Biochemist: Our target is archaeal elongation factor 1-beta: MAAQVIITFKIMPSSPEIDLKKIEKDAGKVLSKVGVIAKVETNPIAFGLKELLIYLVSDEAKGSPDEAEKELSKIKGVESVEIVDVRRTVEDEVKKFNK

The starting binder is a 72-residue minibinder: SSVEREFFRFMYDAIARRSPTGRAVVKRMRRLFRRREMTLRELMEQALRDLRDIEGFDRRARRRLRRILRRV

Predicted complex (target, then binder):
């Protein structure tokens, strides 16, 4: 059973008019190099801003999540990126995200 | 104005210094104010009503913001 981690990235757009689907697509290009995106959520915050949460399943020894975070911060329309959770998981937990 | 400076300094110290999310929210509030899309009163009232899960915006911070709001 392979040891995997679920890394949760929180991405804030610079304004409410920014297309979160475009950011998600661009983030996918960055994160697919590190792992598999298991889930994406959007949640309202305030003042019309919404957060984008991306749950990435990655091998524990693979890549630096900090470097992925830096790359995500360069995406047009992204105000901030933050890693808000890192959890070790097993194969069965990953399947819950893929439903 | 004095209340304007106090409000934005307070919000910066309370949440913007604590997290990237807090920084994004304060930047958004400043933009809304500069573009005259919201007044200081409207910004403070919406912050008290709607901000959730932002590091630093706890009960003490909310109480202090209410004191600033009374002056506008």
């Amino acid at each position: 059973m392979a040891a995997q981690v679920i890394i949760t990235f929180k991405i804030m757009p610079s304004s409410p008019e920014i297309d979160l689907k475009k950011i998600e697509k661009d983030a996918g290009k960055v994160l697919s190099k590190v792992g598999v995106i298991a889930k994406v959520e959007t949640n309202p915050i305030a003042f019309g801003l919404k957060e984008l949460l991306i749950y990435l399943v990655s091998d524990e020894a693979k890549g630096s999540p900090d470097e992925a975070e830096k790359e995500l911060s360069k995406i047009k329309g992204v105000e901030s990126v933050e890693i808000v959770d890192v959890r070790r998981t097993v194969e069965d937990e990953v399947k819950k995200f893929n439903k | 104005s004095s209340v304007e400076r106090e409000f934005f300094r307070f919000m910066y110290d309370a949440i913007a210094r604590r997290s990237p999310t807090g920084r994004a929210v304060v930047k958004r509030m400043r933009r809304l104010f500069r573009r005259r899309e919201m007044t200081l009163r409207e910004l403070m009232e919406q912050a008290l009503r709607d901000l959730r899960d932002i590091e630093g915006f706890d009960r003490r911070a909310r109480r202090r913001l209410r004191r600033i709001l009374r002056r506008v």

How does it sit?

Structural biologist: Every structure and binding effect here is inferred by computation, not observed. The binder's second helix lays P20 on target E82, T21 and A24 on M12, and K27 against E79. Binder V25, M29, L32, M38, L43 and Q46 surround the target's loop residue F47.

Biochemist: Does R28V cost us any predicted binding?

Structural biologist: No, it roughly holds. Valine keeps arginine's packing on target P16 and L49 but loses its hydrogen bond to the F47 backbone, while binder T21 gains one to target K10. Arginine seems dispensable, but the starting design remains the running best.

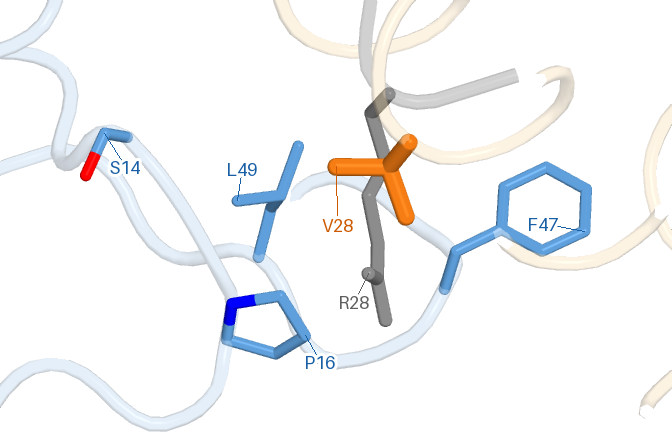
R28V, old side chain gray and new orange, with target P16, F47 and L49 in blue. Here and below, any dashes link polar atoms that lie close in one sampled model; the text follows the consensus of the predictions, so the two can differ.

Biochemist: Does the design with T21R, L32M, A47S and L51D lose predicted affinity?

Structural biologist: Yes, a great deal, and no reliable pose emerges. Binder T21, L32 and L51 lay against target M12, F47 and A46 respectively, while A47 grazed F47. Charges may suit those nonpolar contacts poorly, but no single mutation can be blamed.

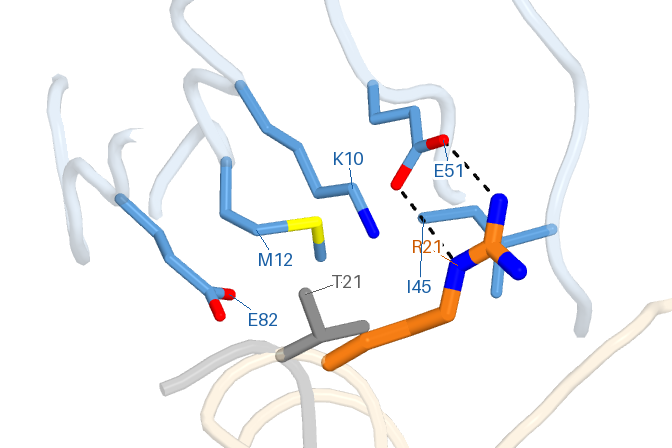
T21R near target K10, M12 and E82.

Biochemist: Is A24K with Q46L predicted to outperform the running best?

Structural biologist: No, it falls far behind, with no dependable placement. Binder A24 rested on target M12, and Q46 on F47. A long, charged lysine might fit badly against methionine, but leucine could also be responsible.

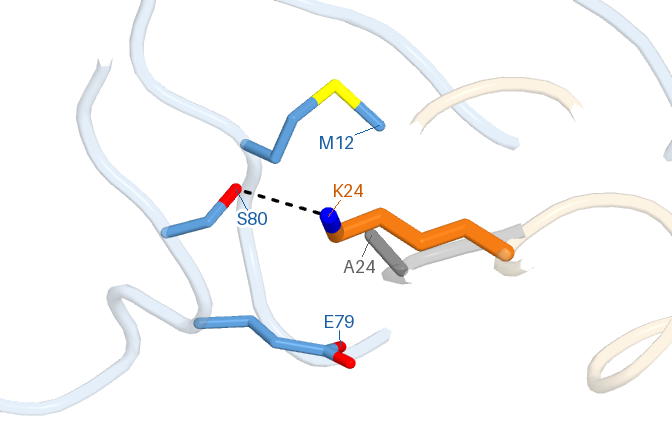
A24K near target M12, E79 and S80.

Biochemist: Does S19E cost anything in modelled binding?

Structural biologist: Yes, it plainly weakens. The binder's loop serine brushed target E82; glutamate brushes K10 instead, and binder T21 gains a hydrogen bond to K10. Such faint contacts don't explain the loss.

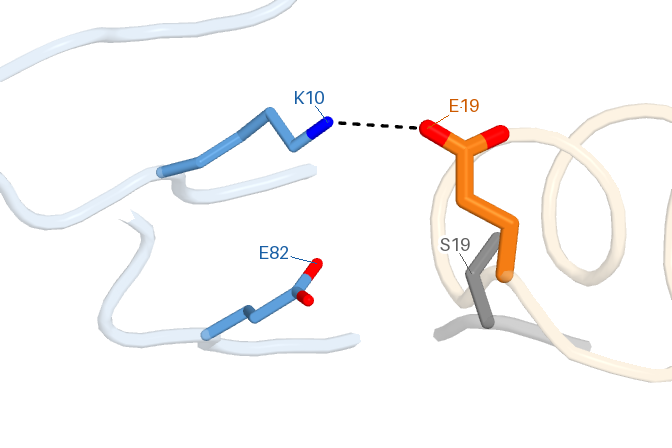
S19E with target K10 and E82.

Biochemist: Does the A24V design lose predicted affinity?

Structural biologist: No, it gains and becomes the running best. Valine keeps alanine's contact with target M12 and also reaches E79. Its two extra methyl groups probably fill spare room over these strand residues.

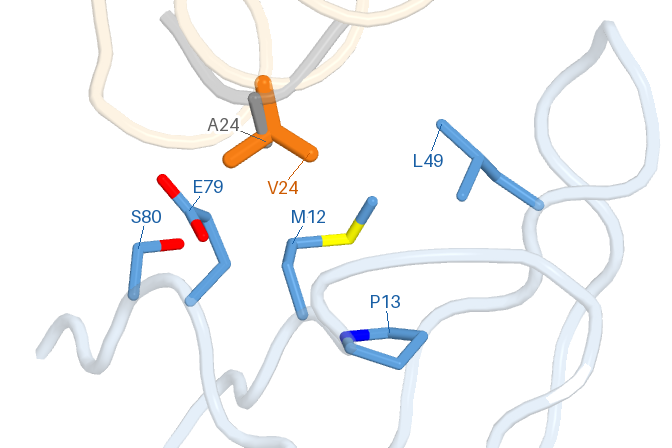
A24V with target M12, L49 and E79.

Biochemist: Is A14S expected to beat that?

Structural biologist: No, it is on par, so we keep alanine. Neither side chain, in the binder's first helix, makes lasting contact with the target.

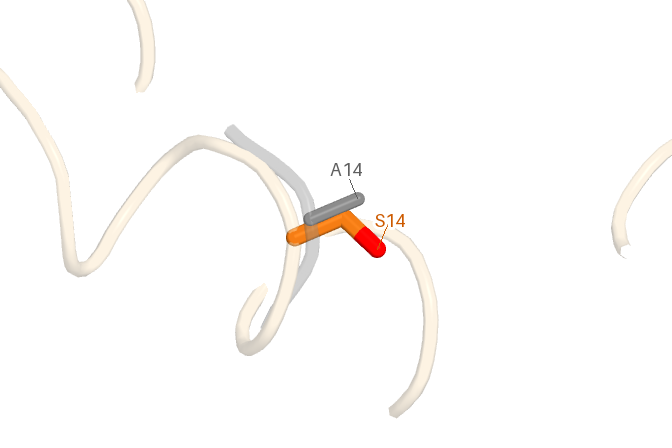
A14S, with no target residue close enough to draw.

Biochemist: Do F10L and R28Q together cost us predicted binding?

Structural biologist: No, they improve it, and both carry forward. Binder position 10 stays off the interface. Glutamine at 28 still packs on target P16 and L49, without arginine's backbone hydrogen bond. Binder V24 now reaches L49, and R31 hydrogen-bonds to the target's S14 backbone. The helix may settle more snugly, though neither mutation can take the credit alone.

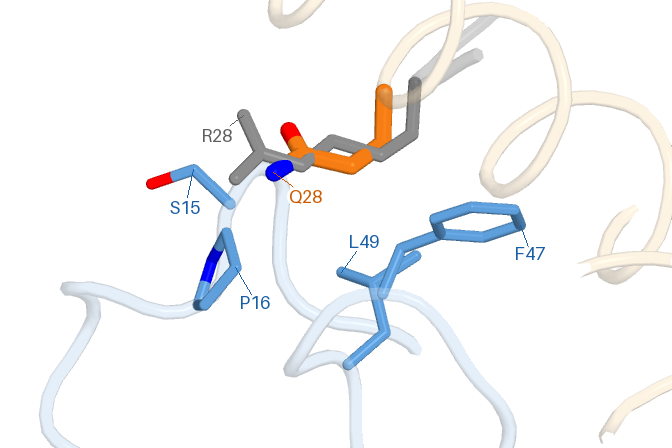
R28Q with target P16, F47 and L49.

Biochemist: Is affinity expected to drop with L32A, F33Y, D50E and I68L?

Structural biologist: No, it rises, making this the running best. Glutamate at 50, in the binder's third helix, keeps aspartate's packing on target A46 and adds a hydrogen bond to the F47 backbone, plausibly through its longer reach. Alanine at 32 gives up leucine's contact with F47, while 33 and 68 make no steady target contact.

Elsewhere, binder A47 now packs on target F47, and R31 trades its S14 hydrogen bond for a salt bridge with target E17. Binder Q46 loses a hydrogen bond to the F47 backbone, and L51 leaves target A46. The gain belongs to the mutations as a set.

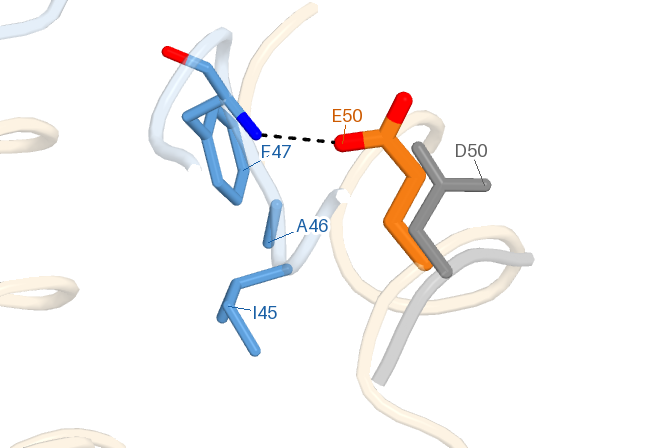
D50E with target I45, A46 and F47.

Biochemist: Does Q46N with A47Q do better in the predictions?

Structural biologist: No, far worse, and the binder finds no convincing position. Both original residues packed on target F47. Asparagine shortens one and glutamine greatly enlarges the other, possibly spoiling the fit around the ring.

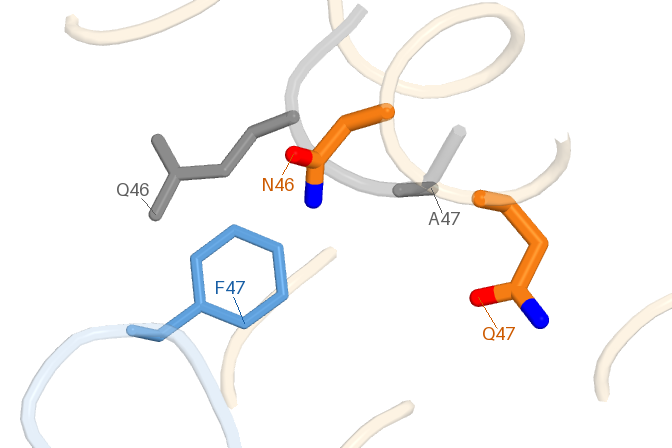
Q46N and A47Q beside target F47.

Biochemist: Does A47Y cost us modelled binding?

Structural biologist: Yes, heavily. Alanine sat against target F47, whereas the much larger tyrosine hardly meets it. Aromatic rings can stack well, but this site apparently lacks room for another.

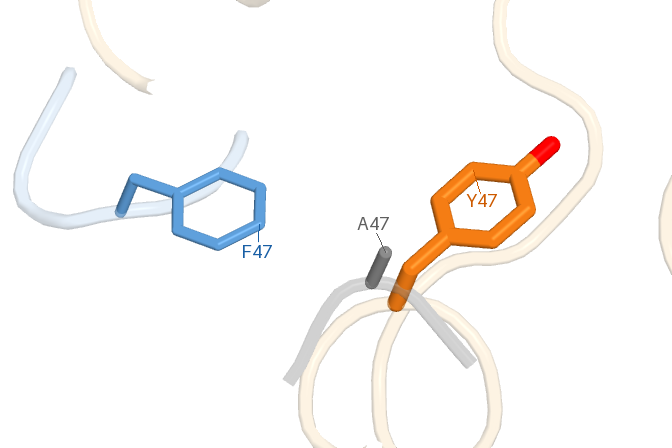
A47Y beside target F47.

Biochemist: Does combining P20R, T39S, L43I and Q46T lower predicted affinity?

Structural biologist: No, it is about preserved, and the running best stays. Arginine keeps proline's contact with target E82, adding a salt bridge to E69 and a hydrogen bond to the V81 backbone. Binder 43 and 46 still touch target F47, and 39 stays clear. However, binder T21 loses target M12, V24 loses L49, and binder E37 approaches the like-charged target E17. Gains and losses may cancel.

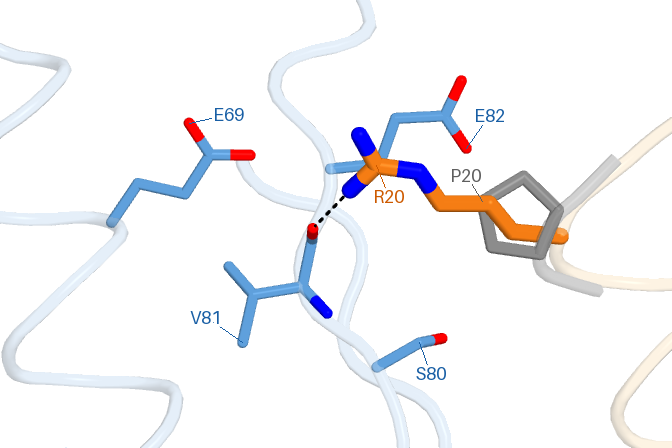
P20R with target E69, V81 and E82.

Biochemist: Is R31Q with A47Y predicted to outperform the running best?

Structural biologist: No, it does far worse and has no trustworthy pose. Neutral glutamine cannot keep arginine's salt bridge with target E17, but A47Y was already very damaging alone, so this says little about R31.

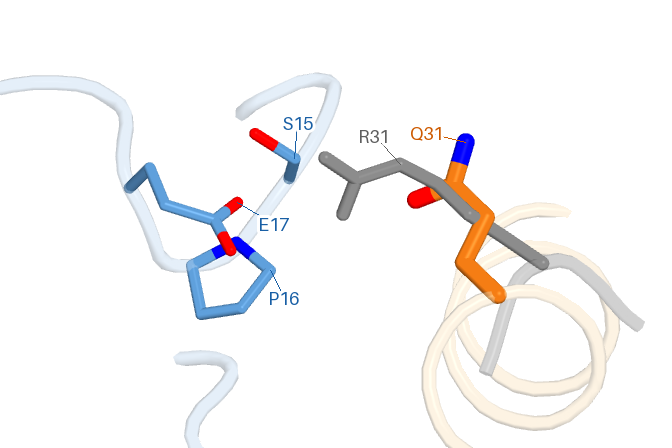
R31Q near target S15, P16 and E17.

Biochemist: Is there a predicted cost to A47L?

Structural biologist: Yes, a large one. Leucine still packs on target F47, but binder E50 loses both its contact with target A46 and its hydrogen bond to the F47 backbone. The extra bulk probably pushes the helix away from that loop.

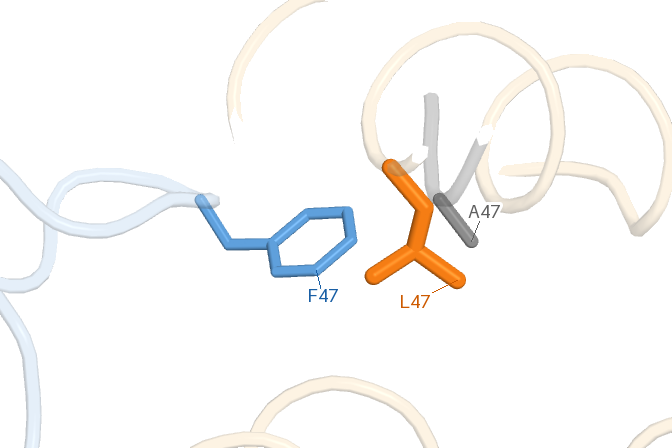
A47L beside target F47.

Biochemist: Does Q46N by itself lose modelled affinity?

Structural biologist: No, it stays about level and is not adopted. Asparagine touches target F47 as glutamine did, although binder A47 loses that contact. This points to A47Q as the main problem in the earlier pair.

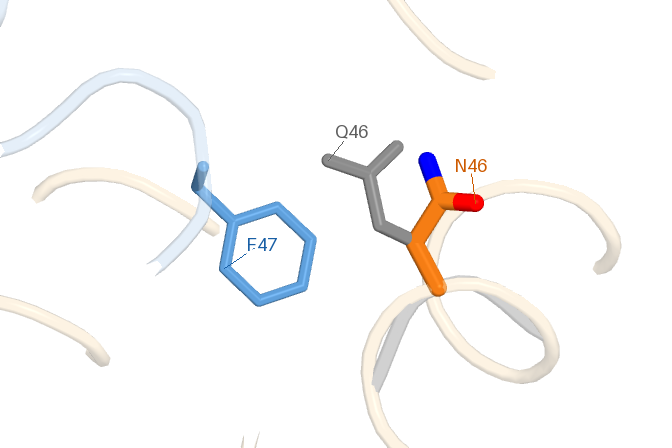
Q46N beside target F47.

Biochemist: Is A14S expected to improve on the current running best?

Structural biologist: No, it is again on par, and alanine stays. This binder position still has no steady hold on the target, so a hydroxyl presumably has little to offer.

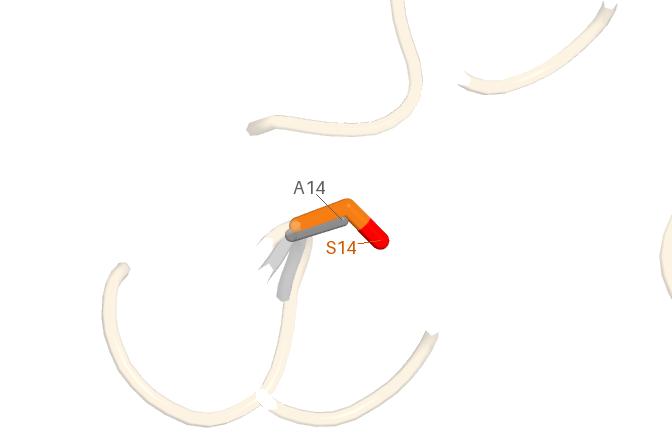
A14S, with no target residue within drawing range.

Biochemist: Do P20M and A47E cost us predicted binding?

Structural biologist: Yes, severely, leaving no credible pose. Proline lay on target E82, and alanine on F47. Glutamate would bring bulk and charge against the ring, which fits the other losses at binder 47, though methionine's share is unknown.

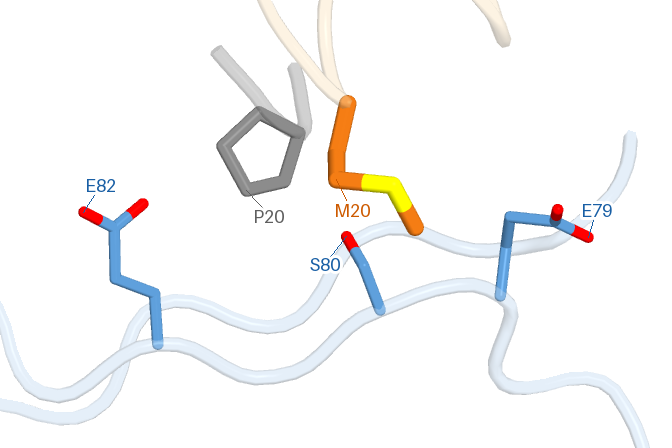
P20M near target E79, S80 and E82.

Biochemist: Does M29E with M38A lose predicted affinity?

Structural biologist: Yes, by a wide margin. Both methionines packed on target F47. Glutamate still touches it, but alanine at 38 does not, and binder A47 loses contact too. The ring's nonpolar surroundings probably suffer, though the two mutations cannot be separated.

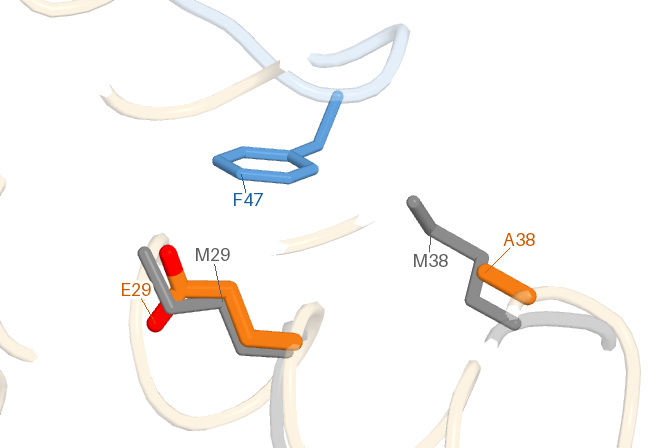
M29E and M38A beside target F47.

Biochemist: Which design is best overall?

Structural biologist: The one carrying F10L, A24V, R28Q, L32A, F33Y, D50E and I68L. It is predicted to bind far better than the start, with a confidently modelled interface: SSVEREFFRLMYDAIARRSPTGRVVVKQMRRAYRRREMTLRELMEQALRELRDIEGFDRRARRRLRRLLRRV

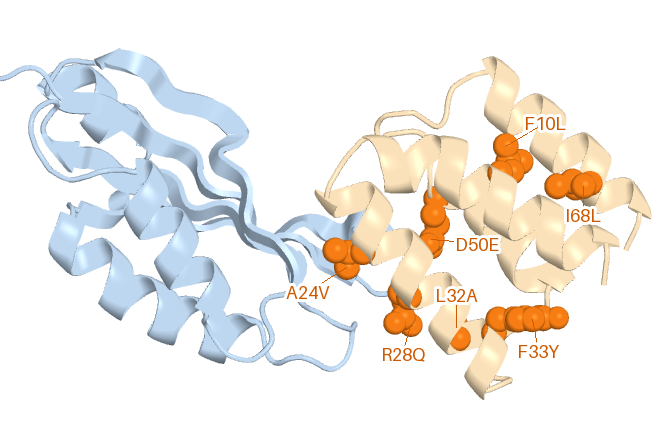
The final complex, target pale blue and binder pale orange, with side chains that differ from the start as orange spheres.

Biochemist: So what does this target want from a binder?

Structural biologist: The predictions favor a largely nonpolar pocket for target F47, built from binder V25, M29, M38, L43, Q46, A47 and L51. Position 47 appears to need alanine's small size, while 46 tolerates asparagine. Over target M12 they favor a compact hydrophobic residue, valine, at binder 24, with T21 alongside. Position 28 covers target P16 and L49 and need not be charged.

Around that core, the best design has binder E50 hydrogen-bonding to the target's F47 backbone, R23 and K27 pairing with target E79, and R31 with E17, though their individual worth is untested. The predictions argue against enlarging binder 47, putting glutamate at 19, or replacing the pocket's methionines together with charged and small residues.